A nanobody against the bacterial protein PqqD

The surface that this nanobody covers on PqqD, a small protein of pyrroloquinoline quinone biosynthesis, is built around an exposed beta strand. On one side of the strand lies a helix followed by a polar loop, and on the other lie helices that mix hydrophobic and charged side chains.

The target sequence is: MKCLQRNPDIVWRHEKRREQEILKALEGGEDVSDRGSVILIISGMMHQLNLVGGAVWDLCDGSRTLDQIVDEMARDFDVEREILREDVEEFVNDLVERGWLAHV

The starting nanobody is: EVQLVESGGGLVQAGGSLRLSCAASGFLLSDDNNYWYRQAPGKEREWVAAITSDGRIGYADSVKGRFTISRDNSKNTVYLQMNSLKPEDTAVYYCNVKRRQGKFLYELYWGQGTQVTVSS

The two are predicted to dock like this:
């Protein structure tokens, strides 16, 4: 079982205050699917990860497998684990294909 | 090529009004959610207003009742009408579009910004 690690050459930041504002909006029932606090700068383009994508990205420090990431996230997101796993796996596979994440 | 160009900023007395415009080229504003942000000197960029692709509208609490966002799809332009301006509204105002690239992933486009200065 391989762990997931962010490509260390990617410039990124996680804006914690913005994350708290998004979480408050979500608790109020707002659709926050296009909001996020994690920004990547790759080839001169800004990419934003939404709350789910940002949570995955934050956990990809080389110490966690896909299932461990899903288990941690399932405690914080109100969604069935197997639905979450399918979505996270698809996202991780996309980012690995892009070279933004790696199996380690 | 995707571009966002803001205009309409300037110097105005407290209590006054300004209308900002953000003209887009290279894509349709109506396909994506559109945002206004602002950044005052020494502060973090903060969200001000949003209009979604399907026309839903939201505002930050600090501007509710004073600012109105709208979009004219025929001109591919989003507007921010700012009324009852306060010195605290002084900032560079930025147009932002988030274009979806995946379930959890978006590309961000920003304009260069337009300065709004509200004198007391």
């Amino acid at each position: 079982m391989k762990c997931l690690q962010r490509n260390p050459d990617i410039v990124w930041r996680h804006e914690k205050r913005r994350e708290q504002e998004i979480l408050k909006a979500l608790e109020g029932g707002e659709d926050v699917s296009d909001r996020g606090s994690v920004i990547l700068i790759i080839s001169g383009m800004m990419h934003q990860l939404n709350l789910v994508g940002g949570a995955v990205w934050d956990l990809c420090d080389g110490s966690r497998t896909l299932d461990q990431i899903v288990d941690e996230m399932a405690r914080d997101f109100d969604v069935e684990r197997e639905i979450l796993r399918e979505d996270v796996e698809e996202f991780v596979n996309d980012l690995v294909e892009r070279g933004w994440l790696a199996h380690v | 090529e995707v571009q966002l160009v803001e205009s309409g900023g300037g110097l105005v007395q407290a209590g006054g009004s300004l209308r900002l415009s953000c003209a887009a080229s290279g894509f349709l504003l109506s396909d994506d959610n559109n945002y206004w942000y602002r950044q005052a000197p020494g502060k973090e960029r903060e969200w001000v207003a949003a209009i979604t692709s399907d026309g839903r509208i939201g505002y930050a609490d600090s501007v509710k009742g004073r600012f109105t966002i709208s979009r004219d799809n025929s001109k591919n332009t989003v507007y921010l009408q700012m009324n009852s301006l306060k010195p605290e509204d002084t900032a560079v105002y930025y147009c932002n579009v988030k274009r979806r690239q995946g379930k959890f992933l978006y590309e961000l486009y920003w304009g260069q910004g337009t300065q709004v200065t509200v004198s007391s």

Numbering runs sequentially along each chain and follows no antibody convention. All structures here are modeled, and every outcome is a computed prediction of binding, not a measurement.

At the start, the binder's CDR3 loop runs alongside target residues Met45 to Asn50, pairing backbone to backbone, while CDR1 meets target Asp34. Changes are always made in the binder, and each variant is compared with the parent sequence, the best design up to that point.

The first variant changes phenylalanine 104 to leucine. This CDR3 residue pairs its backbone with target Asn50 and rests against that residue and target Val52, Gly53, Asp87 and Phe91. The variant underperforms in silico by a wide margin, and its model settles on no reliable pose. Leucine is hydrophobic too, so the site probably needs the size or flat face of the ring.

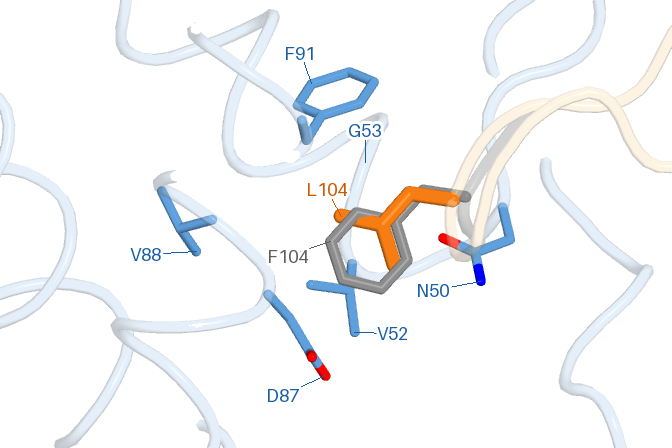
Phenylalanine 104 to leucine near target Asn50, Val52 and Phe91, with the old side chain gray, the new one orange and target residues blue. The close-ups each come from a single predicted structure, whose polar contacts are dashed; the text counts only contacts that most of the models share.

Next door, leucine 105 to tyrosine replaces a side chain lying against target Leu49 and Trp100. This variant underperforms in silico. Its placement is too uncertain for contacts to be read, but a long, rigid ring may be hard to accommodate here.

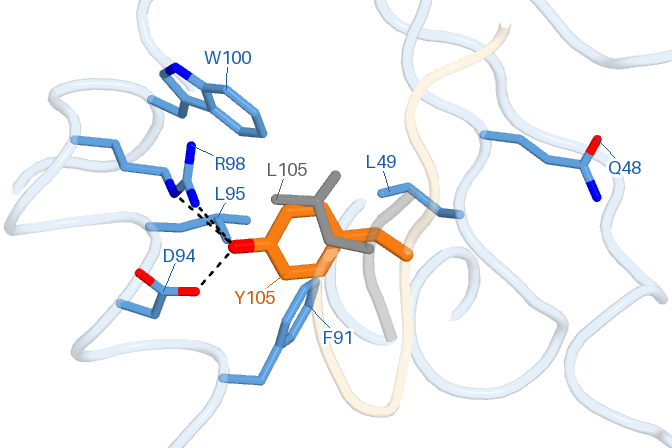
Leucine 105 to tyrosine, shown with target Leu49, Phe91 and Trp100.

Further along CDR3, leucine 108 to alanine alters a residue that pairs its backbone with target Met46 and touches both Met46 and Gln48. The result underperforms in silico, with no dependable model of the complex. A lone methyl group probably covers too little of the target strand.

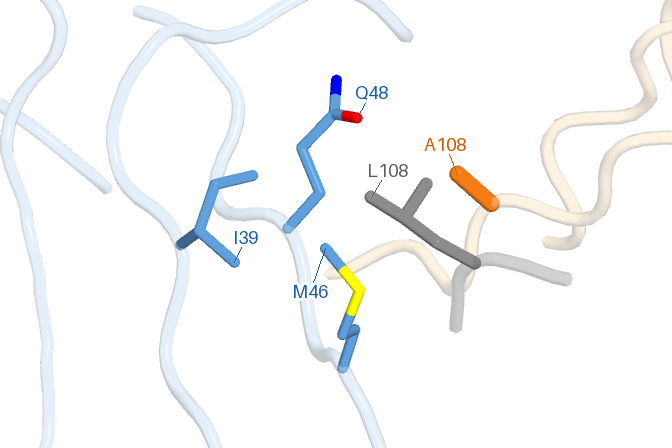
Leucine 108 to alanine beside target Ile39, Met46 and Gln48.

One variant combines leucine 28 to threonine, lysine 98 to glutamine and glutamate 107 to glutamine. In the binder, Leu28 of CDR1 has no lasting target contact, Lys98 of CDR3 hydrogen bonds to the backbone of target Asp34 while sitting near the like charge of target Arg18, and Glu107 touches target His47. The variant performs about as well as the parent sequence in silico. Thr28 stays out of contact, Gln98 bonds to target Gln48 instead, and Gln107 touches target Met45 and His47. Relief of repulsion may offset the lost bond, though the individual effects cannot be separated.

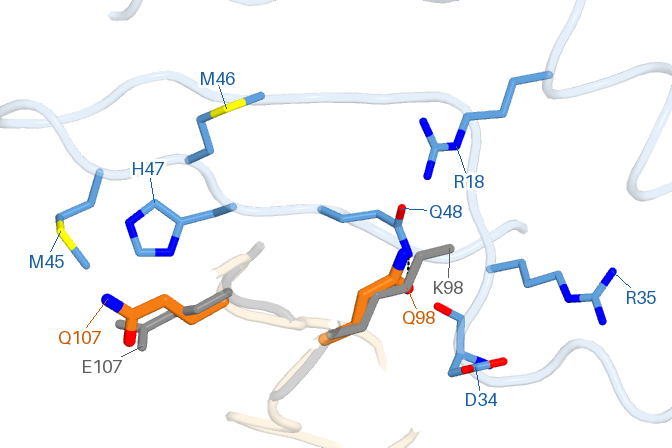
Lysine 98 to glutamine and glutamate 107 to glutamine, with target Arg18, Asp34, Met45, His47 and Gln48.

Leucine 105 to asparagine puts a small polar group where the parent meets target Leu49 and Trp100. In silico the two are about level. Asn105 touches target Phe91 instead. Binder Lys103 loses a backbone hydrogen bond to target Asn50 but gains a salt bridge to target Glu90, and the backbone of binder Gln101 bonds to target Arg98. These adjustments may compensate for the leucine.

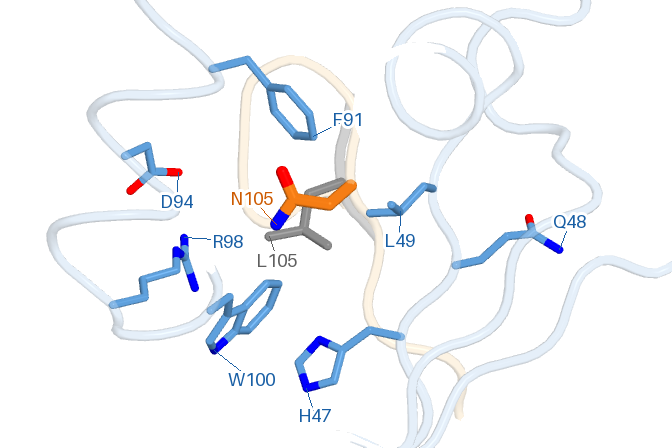
Leucine 105 to asparagine among target Leu49, Phe91 and Trp100.

Leucine 108 to tyrosine enlarges the side chain that lies over target Met46 and Gln48. Performance in silico is essentially unchanged. Tyr108 keeps the backbone pairing, reaches target Ile39 and hydrogen bonds to target Gln48. Elsewhere the binder gains contact with target Glu21 and Ile22, but its Tyr35 loses a bond to target Asp34 and its Tyr106 loses some packing, so gains and losses seem to cancel.

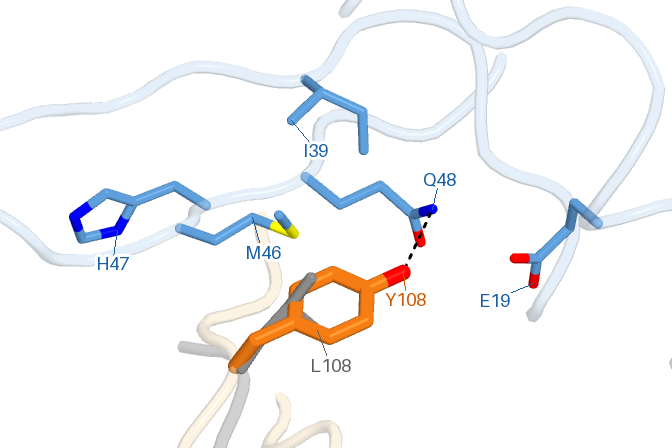
Leucine 108 to tyrosine, shown with target Ile39, Met46 and Gln48.

In CDR2, glycine 55 to aspartate adds a charged side chain at a position with no lasting target contact. The variant outperforms the parent sequence in silico and takes its place. Asp55 makes no lasting contact either, so the interface does not explain the gain. An effect on loop shape or overall charge is possible.

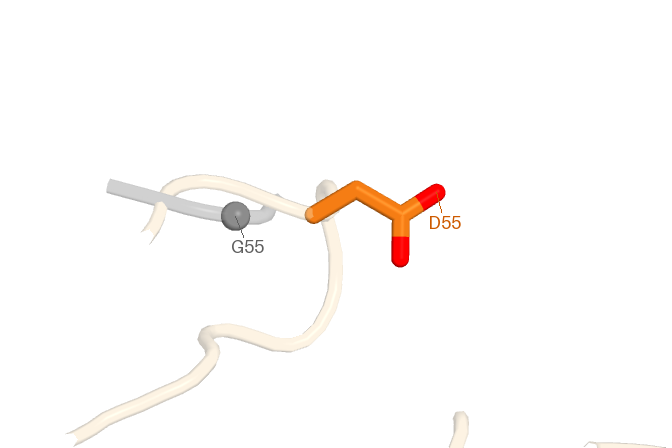
Glycine 55 to aspartate, with no target residue near enough to be drawn.

Leucine 105 to proline revisits the residue next to target Leu49 and Trp100. This variant underperforms severely in silico and yields no trustworthy pose. Since asparagine is tolerated, losing the leucine is unlikely to be the whole cause. Proline restricts the backbone and may distort it between binder Phe104 and Tyr106, both of which pair with the target.

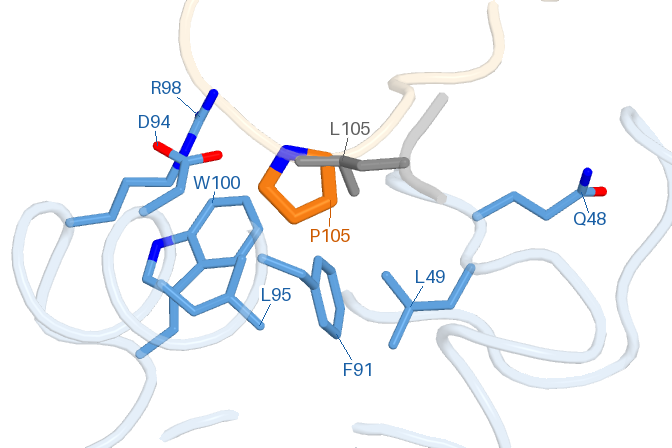
Leucine 105 to proline, laid onto the earlier design's pose near target Gln48, Leu49 and Trp100.

Another variant joins tyrosine 35 to arginine, lysine 103 to asparagine and glutamate 107 to tyrosine. In the parent, Tyr35 of CDR1 hydrogen bonds to target Asp34, Lys103 forms a salt bridge with target Asp87 and a backbone bond to target Asn50, and Glu107 touches target His47. The combination underperforms heavily in silico, and the binder cannot be placed with confidence. Losing the salt bridge or bringing a positive charge near target Arg35 could contribute, but no single change can be blamed.

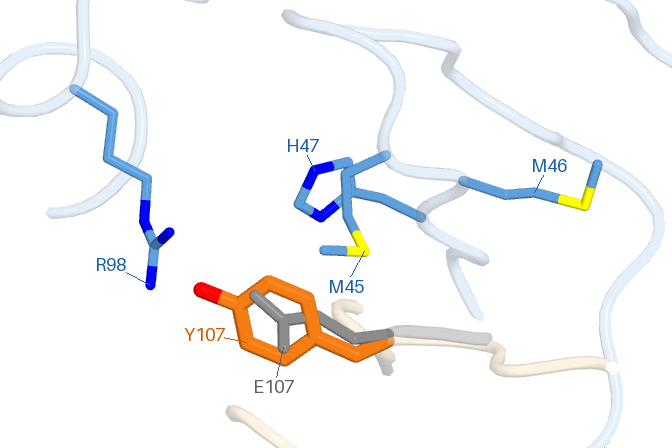
Glutamate 107 to tyrosine, laid onto the earlier design's pose beside target Met45, Met46 and His47.

Lysine 98 to asparagine replaces the residue that bonds to the backbone of target Asp34 and lies close to target Arg18. It outperforms the parent sequence in silico and is carried forward. Asn98 keeps that hydrogen bond and nestles against Asp34. Binder Asn33 and Tyr35 add contacts with the same target loop, although binder Glu44 loses a salt bridge to target Arg17 and binder Lys103 its bond to target Asn50. The short amide probably helps by removing repulsion while preserving the bond that glutamine gave up.

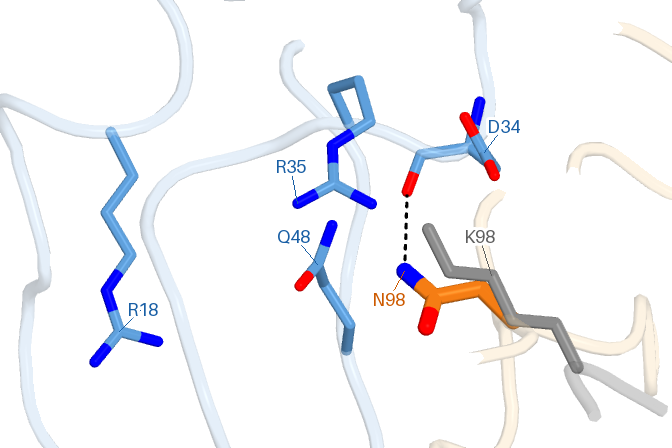
Lysine 98 to asparagine, shown with target Arg18, Asp34 and Arg35.

Glutamine 101 to tryptophan changes a CDR3 residue whose backbone hydrogen bonds to target Arg98. In silico, the variant underperforms. Trp101 keeps the same bond and adds no contact, which leaves the decline unexplained, though an exposed aromatic ring may be a burden.

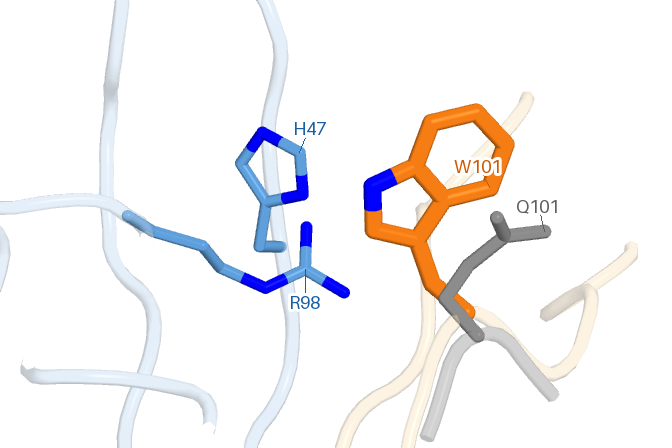
Glutamine 101 to tryptophan near target His47 and Arg98.

Glutamate 107 to glutamine, now on its own, neutralizes a side chain resting against target Met45 and His47. The variant roughly matches the parent sequence in silico. Gln107 touches the same residues, suggesting that charge matters little to this contact.

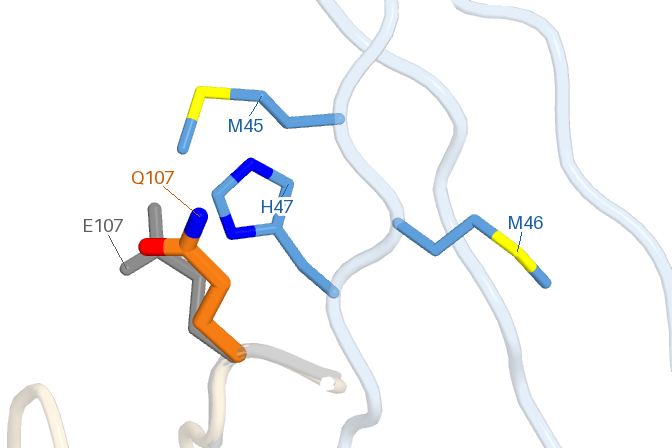
Glutamate 107 to glutamine beside target Met45 and His47.

Leucine 108 to proline alters a residue that in the current parent touches target Ile39, Met46, His47 and Gln48 and pairs with the Met46 backbone. The variant holds about even in silico. Proline has no amide hydrogen to donate and the pairing disappears, but its ring still lies against target Met46 and Gln48. Amid small shifts elsewhere, that cover may supply what alanine could not.

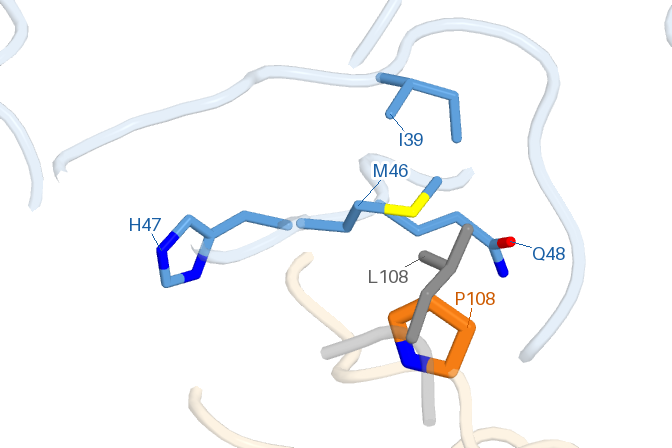
Leucine 108 to proline, shown with target Ile39, Met46 and Gln48.

Glycine 58 to tyrosine adds a ring at a CDR2 position that only grazes target Ala25 and Leu26. There is no clear difference in silico. Tyr58 meets target Glu30 and binder Glu44 regains its salt bridge to target Arg17, while contacts with target Glu21, Asp31 and Arg35 are lost. The exchange appears to be an even one.

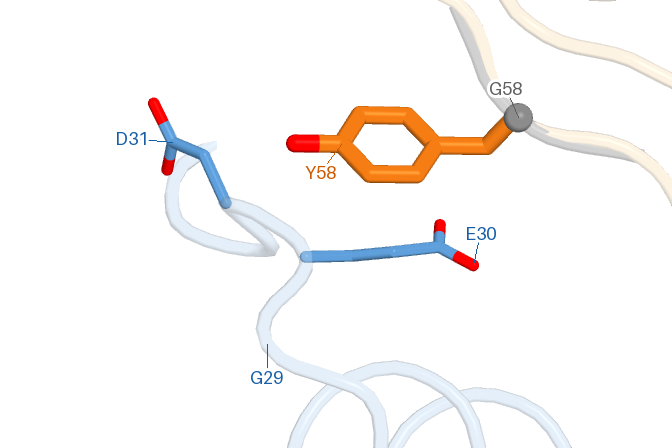
Glycine 58 to tyrosine near target Gly29, Glu30 and Asp31, with the old binder laid onto the new pose.

Leucine 105 to glutamate brings a negative charge to a position now touching target Leu49, Arg98 and Trp100. The variant is on a par with the parent sequence in silico. Glu105 still lies against target Leu49 and Trp100, and adds a salt bridge to target Arg98 and a hydrogen bond to target His47. The cost of shielding a charge from water, together with lost contacts such as binder Gln101 to target Arg98, may absorb the benefit.

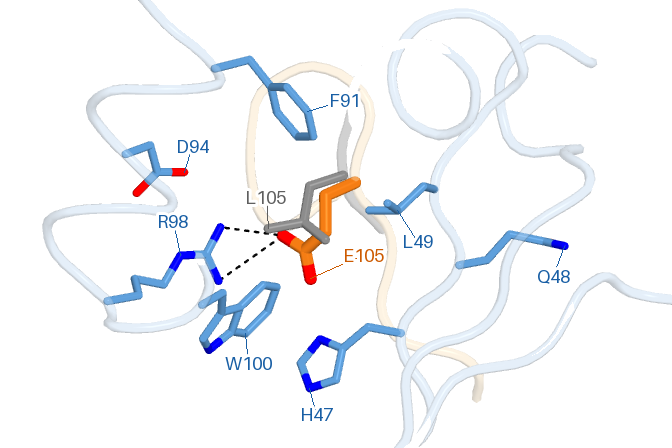
Leucine 105 to glutamate among target His47, Leu49, Arg98 and Trp100.

A further variant combines aspartate 32 to asparagine, asparagine 96 to glutamine and glutamate 107 to glutamine. Binder Asp32, in CDR1, has no lasting target contact, Asn96 at the base of CDR3 just brushes target Arg35, and Glu107 meets target Met45 and His47. Together the changes outperform the parent sequence in silico, and all are kept. The new residues make the same contacts as the old, while binder Ala50 gains target Leu26 and binder Asn33 loses its bond to target Asp31. This hardly explains the gain. Gln107 alone made no difference, so the other changes, or the combination, are probably responsible.

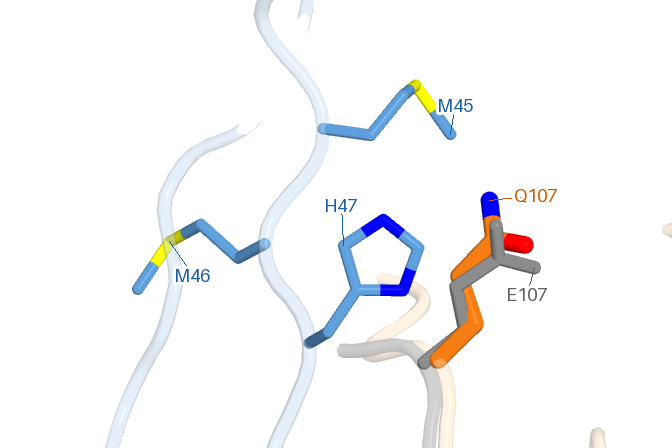
Glutamate 107 to glutamine in the combined variant, beside target Met45, Met46 and His47.

Tyrosine 35 to tryptophan enlarges a residue that hydrogen bonds to target Asp34 and lies against Asp34 and Arg35. The variant underperforms in silico. Trp35 touches target Ile22, Val32 and Arg35 but leaves Asp34. Binder Gln96 gains a bond to target Arg35, while binder Tyr37, Trp47 and Ala50 lose contacts along the target helix. The larger ring probably disturbs the fit against both loop and helix.

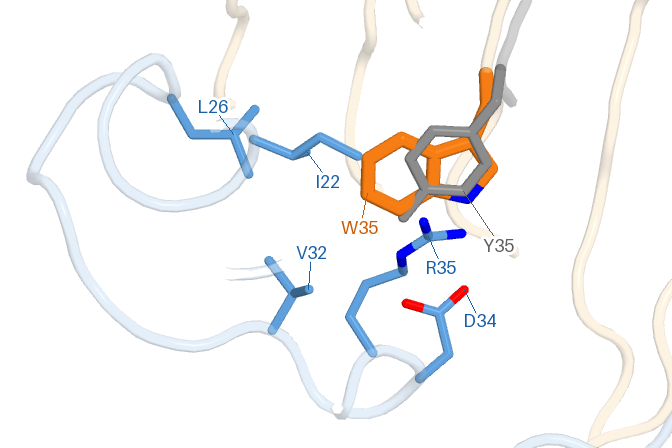
Tyrosine 35 to tryptophan, shown with target Ile22, Val32, Asp34 and Arg35.

Isoleucine 57 to methionine changes a CDR2 residue in glancing contact with target Ala25 and Leu26. In silico it performs much like the parent sequence. Met57 is equally peripheral, which probably accounts for the tolerance, and the only loss is the packing of binder Tyr35 against target Asp34.

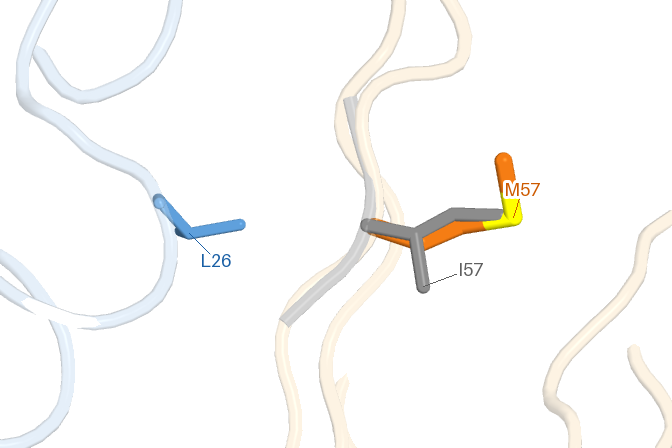
Isoleucine 57 to methionine near target Leu26.

The best design overall carries aspartate 32 to asparagine, glycine 55 to aspartate, asparagine 96 to glutamine, lysine 98 to asparagine and glutamate 107 to glutamine. It far outperforms the starting nanobody in silico, and its interface is modeled with confidence.

Its sequence is: EVQLVESGGGLVQAGGSLRLSCAASGFLLSDNNNYWYRQAPGKEREWVAAITSDDRIGYADSVKGRFTISRDNSKNTVYLQMNSLKPEDTAVYYCQVNRRQGKFLYQLYWGQGTQVTVSS

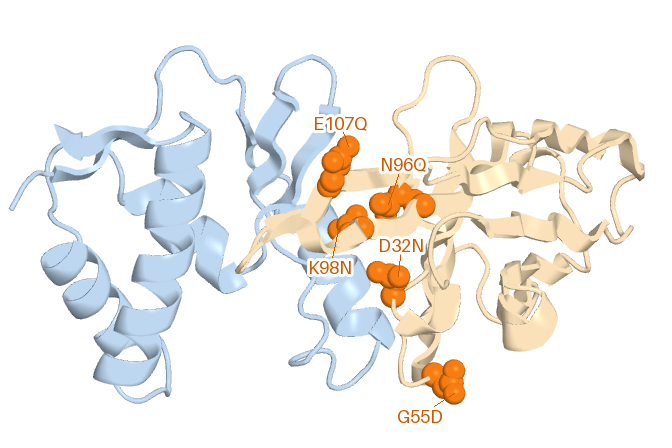
The whole final complex, with the target pale blue, the binder pale orange and side chains that differ from the start as orange spheres.

For this target, the predictions favor a CDR3 that pairs with the exposed strand through binder positions 104, 106 and 108. They favor phenylalanine over leucine at 104, against target Val52, Gly53 and Phe91, and more than a methyl group at 108, where leucine, tyrosine and proline all serve. Binder position 105 accepts leucine, asparagine or glutamate, and 107 accepts glutamate or glutamine. Binder Lys103 bridges to target Asp87 and Glu90 and Tyr106 engages target Ser33 and Asp34, though neither is varied alone.

Around target Asp34, the models favor tyrosine at binder position 35 and a short neutral amide at 98, with binder Asn33 adding a hydrogen bond. Binder Tyr37, Trp47, Ala50 and Thr52 cover the target helix from Arg18 to Leu26. Asp55, and Asn32 with Gln96 and Gln107, are also favored in the binder, for reasons the contacts do not reveal. The predictions argue against tyrosine or proline at binder position 105, tryptophan at 35 or 101, and probably a positive charge facing target Arg18.